Single-residue replacements in a minibinder against an Rpb5-like viral protein

The binder covers a mixed surface of the target: a loop bearing histidine, tyrosine and aliphatic side chains, a neighbouring patch of isoleucine, leucine and proline, and arginines presented by β-strands. The target is an RNA polymerase subunit H/Rpb5 C-terminal domain-containing protein from a viral metagenome.

Target sequence: MEKAYETCVEMIKQRGYVIIDQDDERILATRKNRSTGIEEQICVFLTNASKFNVESIQEYISMMKKMDVWHCIIVYRDNATPVAKKIVEELKDMVIELFTEEELQYNITKHYLVPKHEIAYKRSTVGCVNFKKKYSDNIPIILKNDPISRFYGYERGDIIKVTRKNGYVMYRIVK

Starting sequence of the 79-residue minibinder: GPYEKFEKYAEKLMKRGDKPTEKEKKKLRKLLNETIQDVFEEMSDEEYDYYGDYDEYEGMILLIKKYGYKVLIMLQLLP

The two are predicted to dock like this:
Amino acid sequence: MEKAYETCVEMIKQRGYVIIDQDDERILATRKNRSTGIEEQICVFLTNASKFNVESIQEYISMMKKMDVWHCIIVYRDNATPVAKKIVEELKDMVIELFTEEELQYNITKHYLVPKHEIAYKRSTVGCVNFKKKYSDNIPIILKNDPISRFYGYERGDIIKVTRKNGYVMYRIVK
Amino acid sequence: GPYEKFEKYAEKLMKRGDKPTEKEKKKLRKLLNETIQDVFEEMSDEEYDYYGDYDEYEGMILLIKKYGYKVLIMLQLLP
Repeated sequence: MEKAYETCVEMIKQRGYVIIDQDDERILATRKNRSTGIEEQICVFLTNASKFNVESIQEYISMMKKMDVWHCIIVYRDNATPVAKKIVEELKDMVIELFTEEELQYNITKHYLVPKHEIAYKRSTVGCVNFKKKYSDNIPIILKNDPISRFYGYERGDIIKVTRKNGYVMYRIVK
Repeated sequence: GPYEKFEKYAEKLMKRGDKPTEKEKKKLRKLLNETIQDVFEEMSDEEYDYYGDYDEYEGMILLIKKYGYKVLIMLQLLP
């Protein structure tokens, strides 16, 4: 869990957050949304529990509500039940991202094979609308569930700039 | 299959804890190439639409999808 914790710190910082409180099992961070000016908070929970089930999710939802935090990342070891994963995917009023400890043993964005990825145009912005008008049906896809998309928390409709090692730039739309 | 051979050899080198020799890296790359070829031969039309160009990065993403995130760690033996 120590390496996964370190990766979470890097991941949150790479998403633009500043950490405001942390201990061995929890990281609280904030960022200012530059488009809206609104403060956004995220909480990372790291658990050593042997099982991750529906009851676990409900406990975290209750804790998030008490904290007035509506976005979290939960890092668990193994054995998330299919029902627990489905509940997380179907949440409407909050965002819960699930990662295994194994997925976070290494910061994937520092891997020698991974080209630089950055948001070129956030979904629903004027820049994004203009980009889609210019290039319409010819934008290659990156899946929301691809490992890089999950690391950065990309959302469907985001336009991502990918810079290859040889300097070649291409754009992908998150689907 | 070719992935299992790659995995076993990579795990052996990782347990040793020191940096692989150039000869050992060459063997790993050969096993990796065989594994990637096996994945390409099994690739669905849908996967082809998503990845298009089968360079090293896209190959890694396909391997992660099929075999899990351990692939990232094993690939760190190669540079």

All structures, and every gain or loss in binding, are computational predictions that no experiment has checked.

Initially, binder helices 4 and 5 supply most of the interface, lying against target H111 to P115 and P147, while binder D55 and E58 form salt bridges with target arginines. Each round makes a replacement in the parent sequence, meaning the best design so far, and is compared with it.

In round 1, Y57→H in helix 4 is expected to give a weaker binder and is discarded. The tyrosine lies across target L113, V114, P115 and H117, whereas histidine reaches only V114 and P115. The smaller, more polar ring probably covers this largely nonpolar stretch less well.

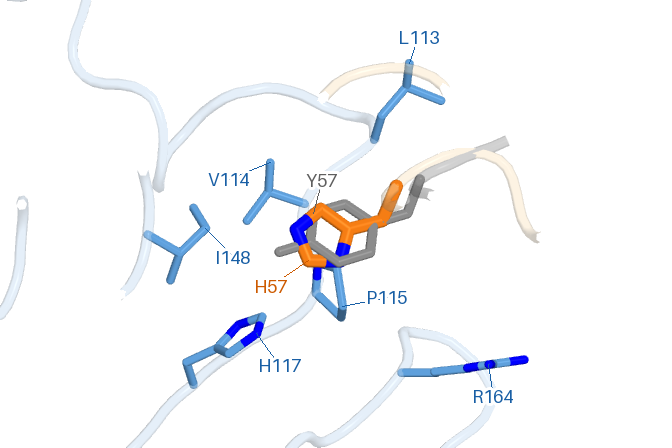
Y57→H near target L113, V114, P115 and H117, with the old side chain gray, the new one orange and target residues blue. Dashes in these pictures mark polar contacts in a single prediction; the text follows the consensus of the predictions, so the two can differ.

Round 2 tests L72→F in helix 5, and the prediction is weaker binding. Phenylalanine keeps leucine's contacts with target I108 and H111 and adds Y106, but its backbone no longer hydrogen-bonds to H111. Binder Y69 also loses its bond to target R150, suggesting that the bulky ring displaces its neighbours. Leucine stays.

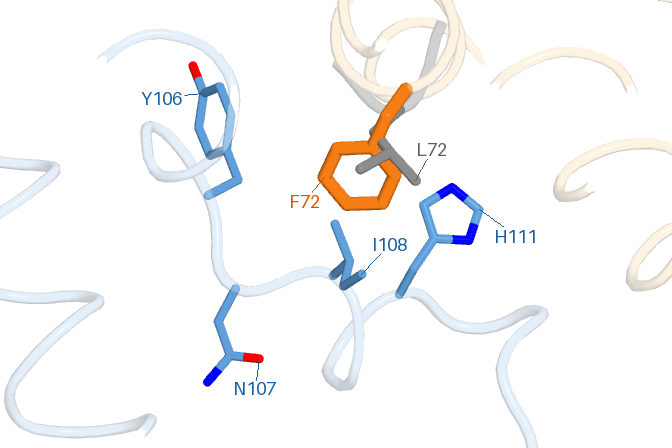
L72→F beside target Y106, I108 and H111.

The round 3 variant, L75→G in helix 5, is expected to be a weaker binder and is dropped. Leucine rests on target H111 and makes a backbone hydrogen bond to Y112; glycine lacks that bond and only grazes the surface. Binder Q76 and P79 lose contacts too, perhaps because glycine loosens the end of the helix.

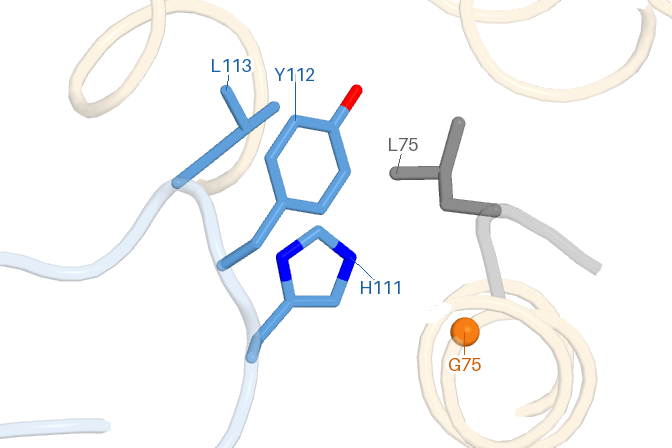
L75→G with target H111, Y112 and L113.

In round 4, P79→Q at the C-terminus leaves predicted binding about the same, so the parent sequence stands. Both proline and glutamine lie against target Y112, a contact that apparently does not require the proline ring.

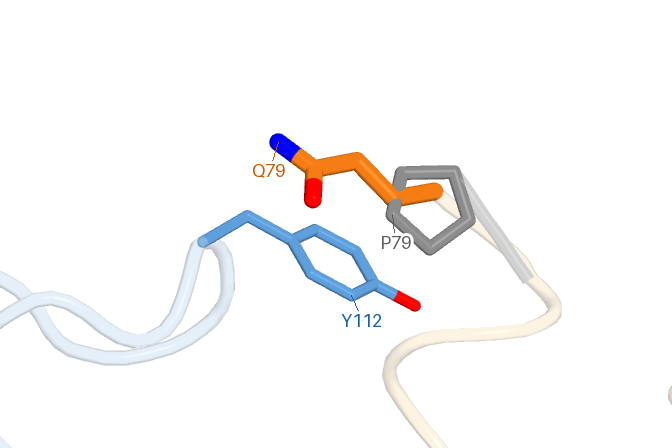
P79→Q next to target Y112.

Round 5 introduces L78→M in helix 5, with no appreciable change expected, and it is not adopted. Either side chain merely brushes target Y112, so exchanging these similar nonpolar residues alters little at the interface.

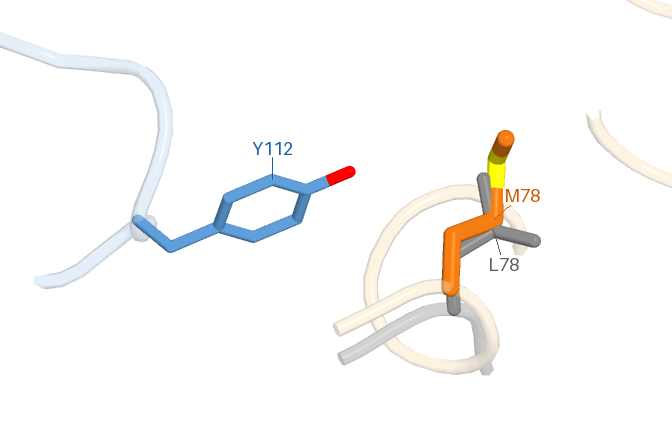
L78→M near target Y112.

With Y50→A in helix 3, the round 6 design is expected to be a stronger binder and becomes the parent sequence. Alanine retains tyrosine's contacts with target I141 and L143, and its backbone gains a hydrogen bond to target R172. Binder E46 now meets target L143 as well. Removing the large ring may let the helix settle closer to the strand.

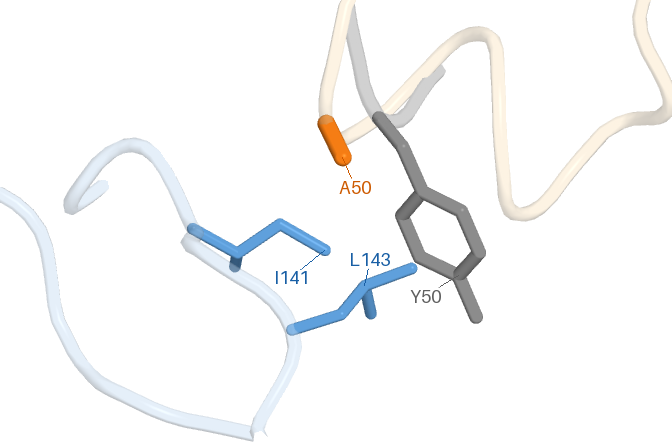
Y50→A against target I141 and L143.

In round 7, M60→F in helix 4 weakens predicted binding and is set aside. Phenylalanine preserves methionine's contacts with target H111, L113 and V114 and adds I108, while binder Y51 and K65 gain contacts with target D146. These gains do not explain the result, although a rigid ring may fit less comfortably than flexible methionine.

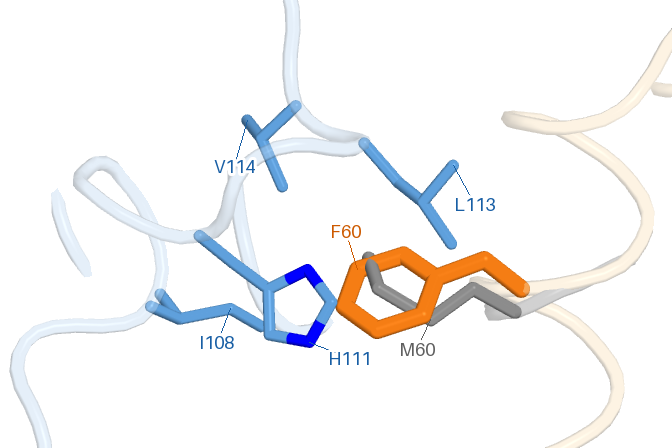
M60→F among target I108, H111, L113 and V114.

Round 8, Q76→E in helix 5, is expected to yield a comparable binder, and glutamine is retained. Glutamate keeps the hydrogen bond to target Y106 and adds packing against H111 and Y112, with no evident benefit from these contacts or the charge.

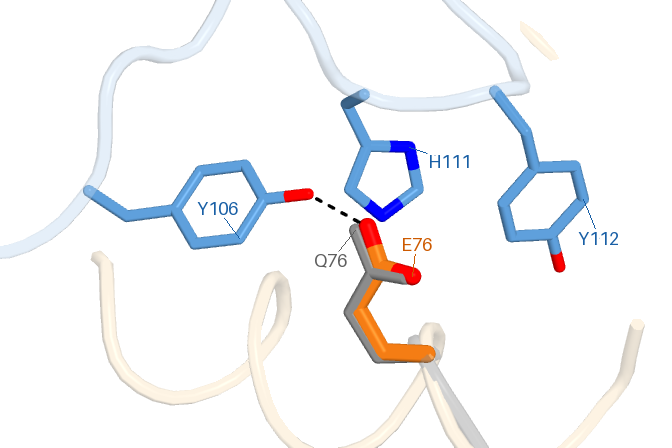
Q76→E with target Y106, H111 and Y112.

Round 9 makes E46→D in helix 3; predicted binding is essentially unchanged, and the parent sequence stays. The shorter aspartate nearly loses glutamate's contact with target L143, which suggests that this contact contributes little.

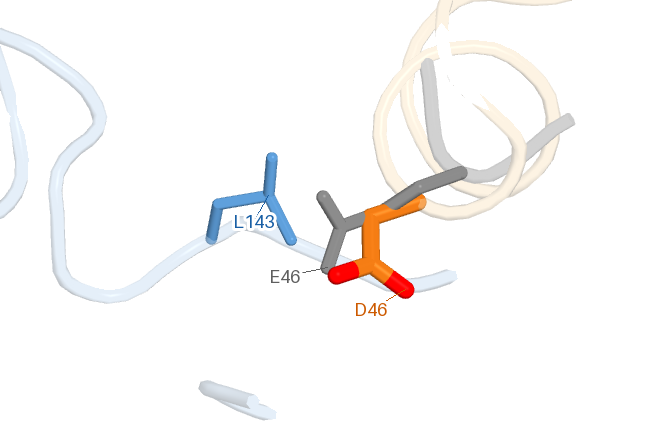
E46→D near target L143.

In round 10, K65→L in helix 4 is expected to produce a stronger binder and is carried forward alongside Y50→A. Lysine scarcely reaches target L143, whereas leucine sits against N145. Binder Y51 gains a hydrogen bond to the target L143 backbone and binder I73 meets target Y106, though some contacts disappear, including the bond from the binder L72 backbone to target H111. An uncharged side chain may seat better against the N145 loop.

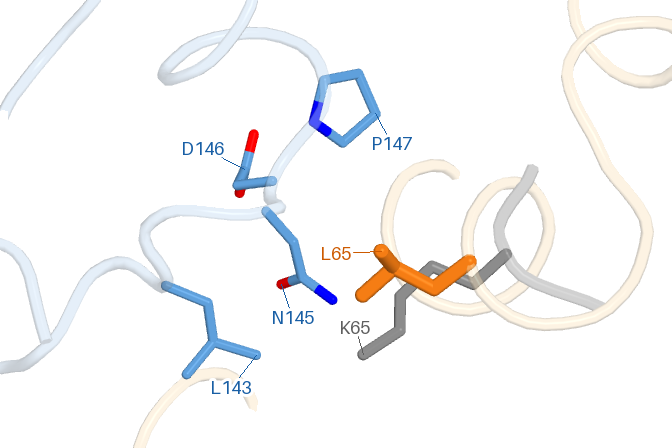
K65→L beside target L143, N145, D146 and P147.

For Y69→I in helix 5, round 11 predicts a weaker binder, so tyrosine remains. The tyrosine touches target E103 and P147 and hydrogen-bonds to R150. Isoleucine contacts target E102, E103 and I108, giving up both P147 and R150, probably because it lacks the ring's reach and its hydroxyl.

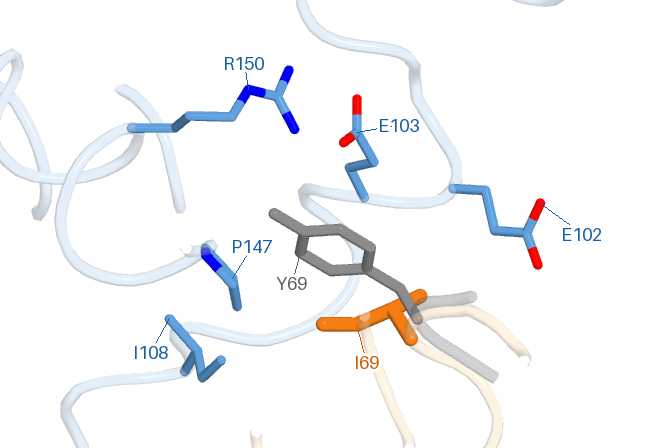
Y69→I with target E102, E103, I108, P147 and R150.

The round 12 variant, Y51→E in helix 3, is expected to be a much weaker binder and is rejected. Tyrosine lies against target L143 and hydrogen-bonds to its backbone and to D146. Glutamate holds no lasting contact, and binder E46 and A50 lose their packing on the target strand. Loss of the ring, possibly compounded by repulsion from target D146, appears to unseat the helix.

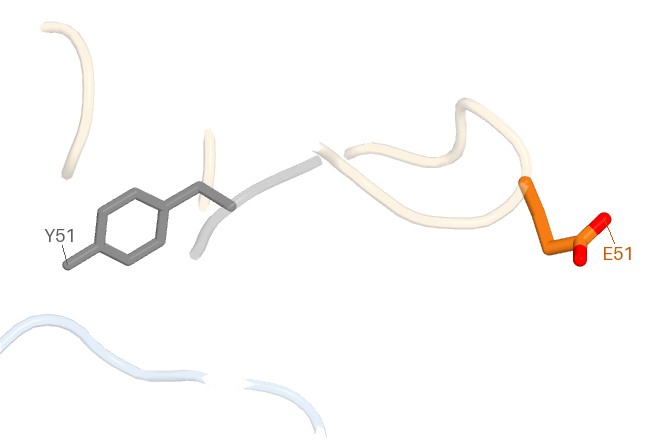
Y51→E, with the old binder overlaid on the new pose and no target residue close enough to be drawn.

In round 13, L72→A in helix 5 strengthens predicted binding and joins the parent sequence. Alanine gives up leucine's packing against target I108 and H111 but restores the backbone hydrogen bond to H111. Together with the phenylalanine result, this suggests a tight site where a small side chain lets the backbone approach.

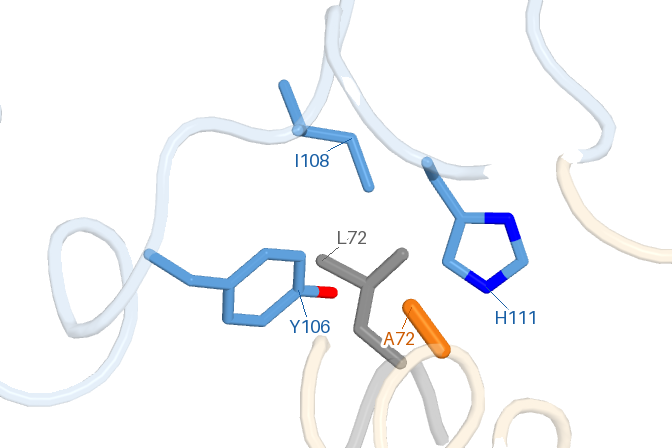
L72→A beside target Y106, I108 and H111.

Round 14 tries I61→T in helix 4, and a much weaker binder is expected, so isoleucine is kept. Isoleucine rests against target D146 and P147; threonine leaves both and instead hydrogen-bonds to the target L113 backbone. The polar bond seems a poor substitute for nonpolar packing here.

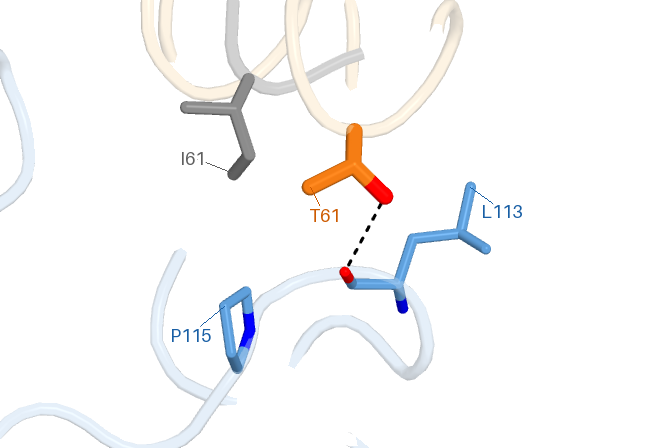
I61→T near target L113 and P115, with the old binder overlaid on the new pose.

Round 15 applies P79→Q to the current parent sequence, with little difference in predicted binding, and it is not retained. As in round 4, either residue touches target Y112.

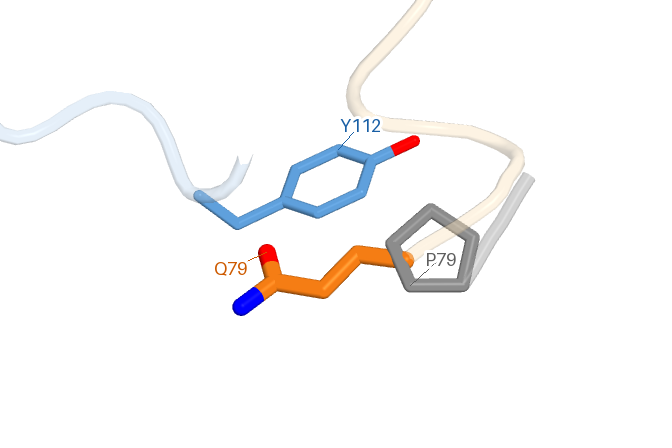
P79→Q alongside target Y112.

In round 16, I64→E in helix 4 is expected to make a weaker binder and is discarded. Glutamate keeps isoleucine's contact with target P147 and adds a hydrogen bond to Y106, but binder Y69 loses target P147 and R150 and meets E102. A charge beside the proline may disturb the neighbouring tyrosine.

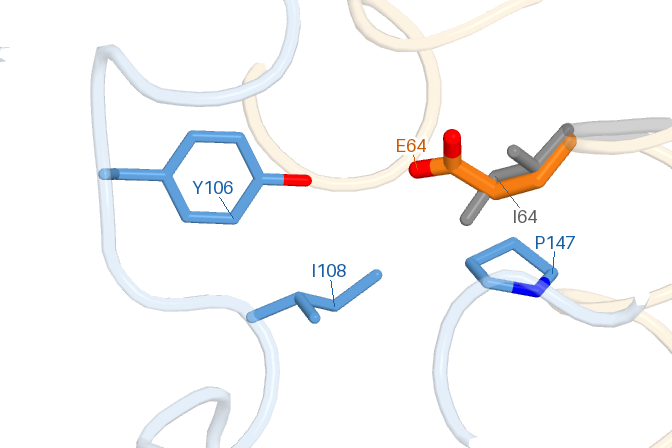
I64→E with target Y106, I108 and P147.

The best design overall carries Y50→A + K65→L + L72→A. It is expected to be a much stronger binder than the starting design, and its interface is modelled with confidence.

Final sequence: GPYEKFEKYAEKLMKRGDKPTEKEKKKLRKLLNETIQDVFEEMSDEEYDAYGDYDEYEGMILLILKYGYKVAIMLQLLP

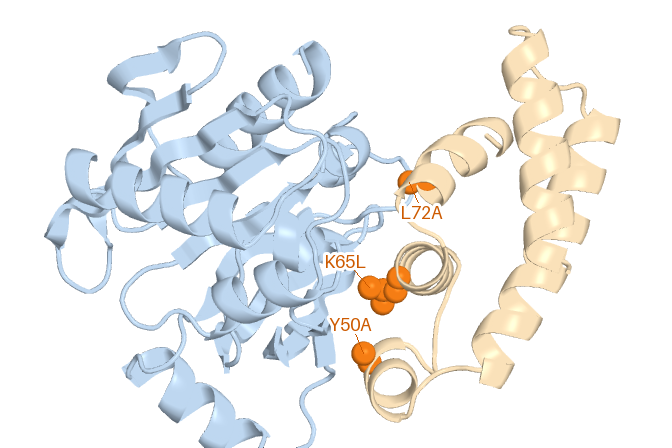
The whole final complex, with the target pale blue, the binder pale orange and side chains that differ from the start shown as orange spheres.

For this target, the predictions favor an interface built around binder Y51, whose ring and hydroxyl suit target L143 and D146, and a nonpolar I61 against target P147. They also favor tyrosine at binder positions 57 and 69, methionine at 60, and aliphatic side chains at 64, 65 and 75. Alanine is preferred at 50 and 72, probably because it lets the binder backbone reach target R172 and H111. Binder D55 and E58 keep their salt bridges to target arginines but are untested, while 46, 76, 78 and 79 tolerate the replacements tried. The predictions argue against acidic residues at binder positions 51 and 64, a small polar residue at 61, phenylalanine at 60 or 72, and glycine at 75, even where such changes create new contacts.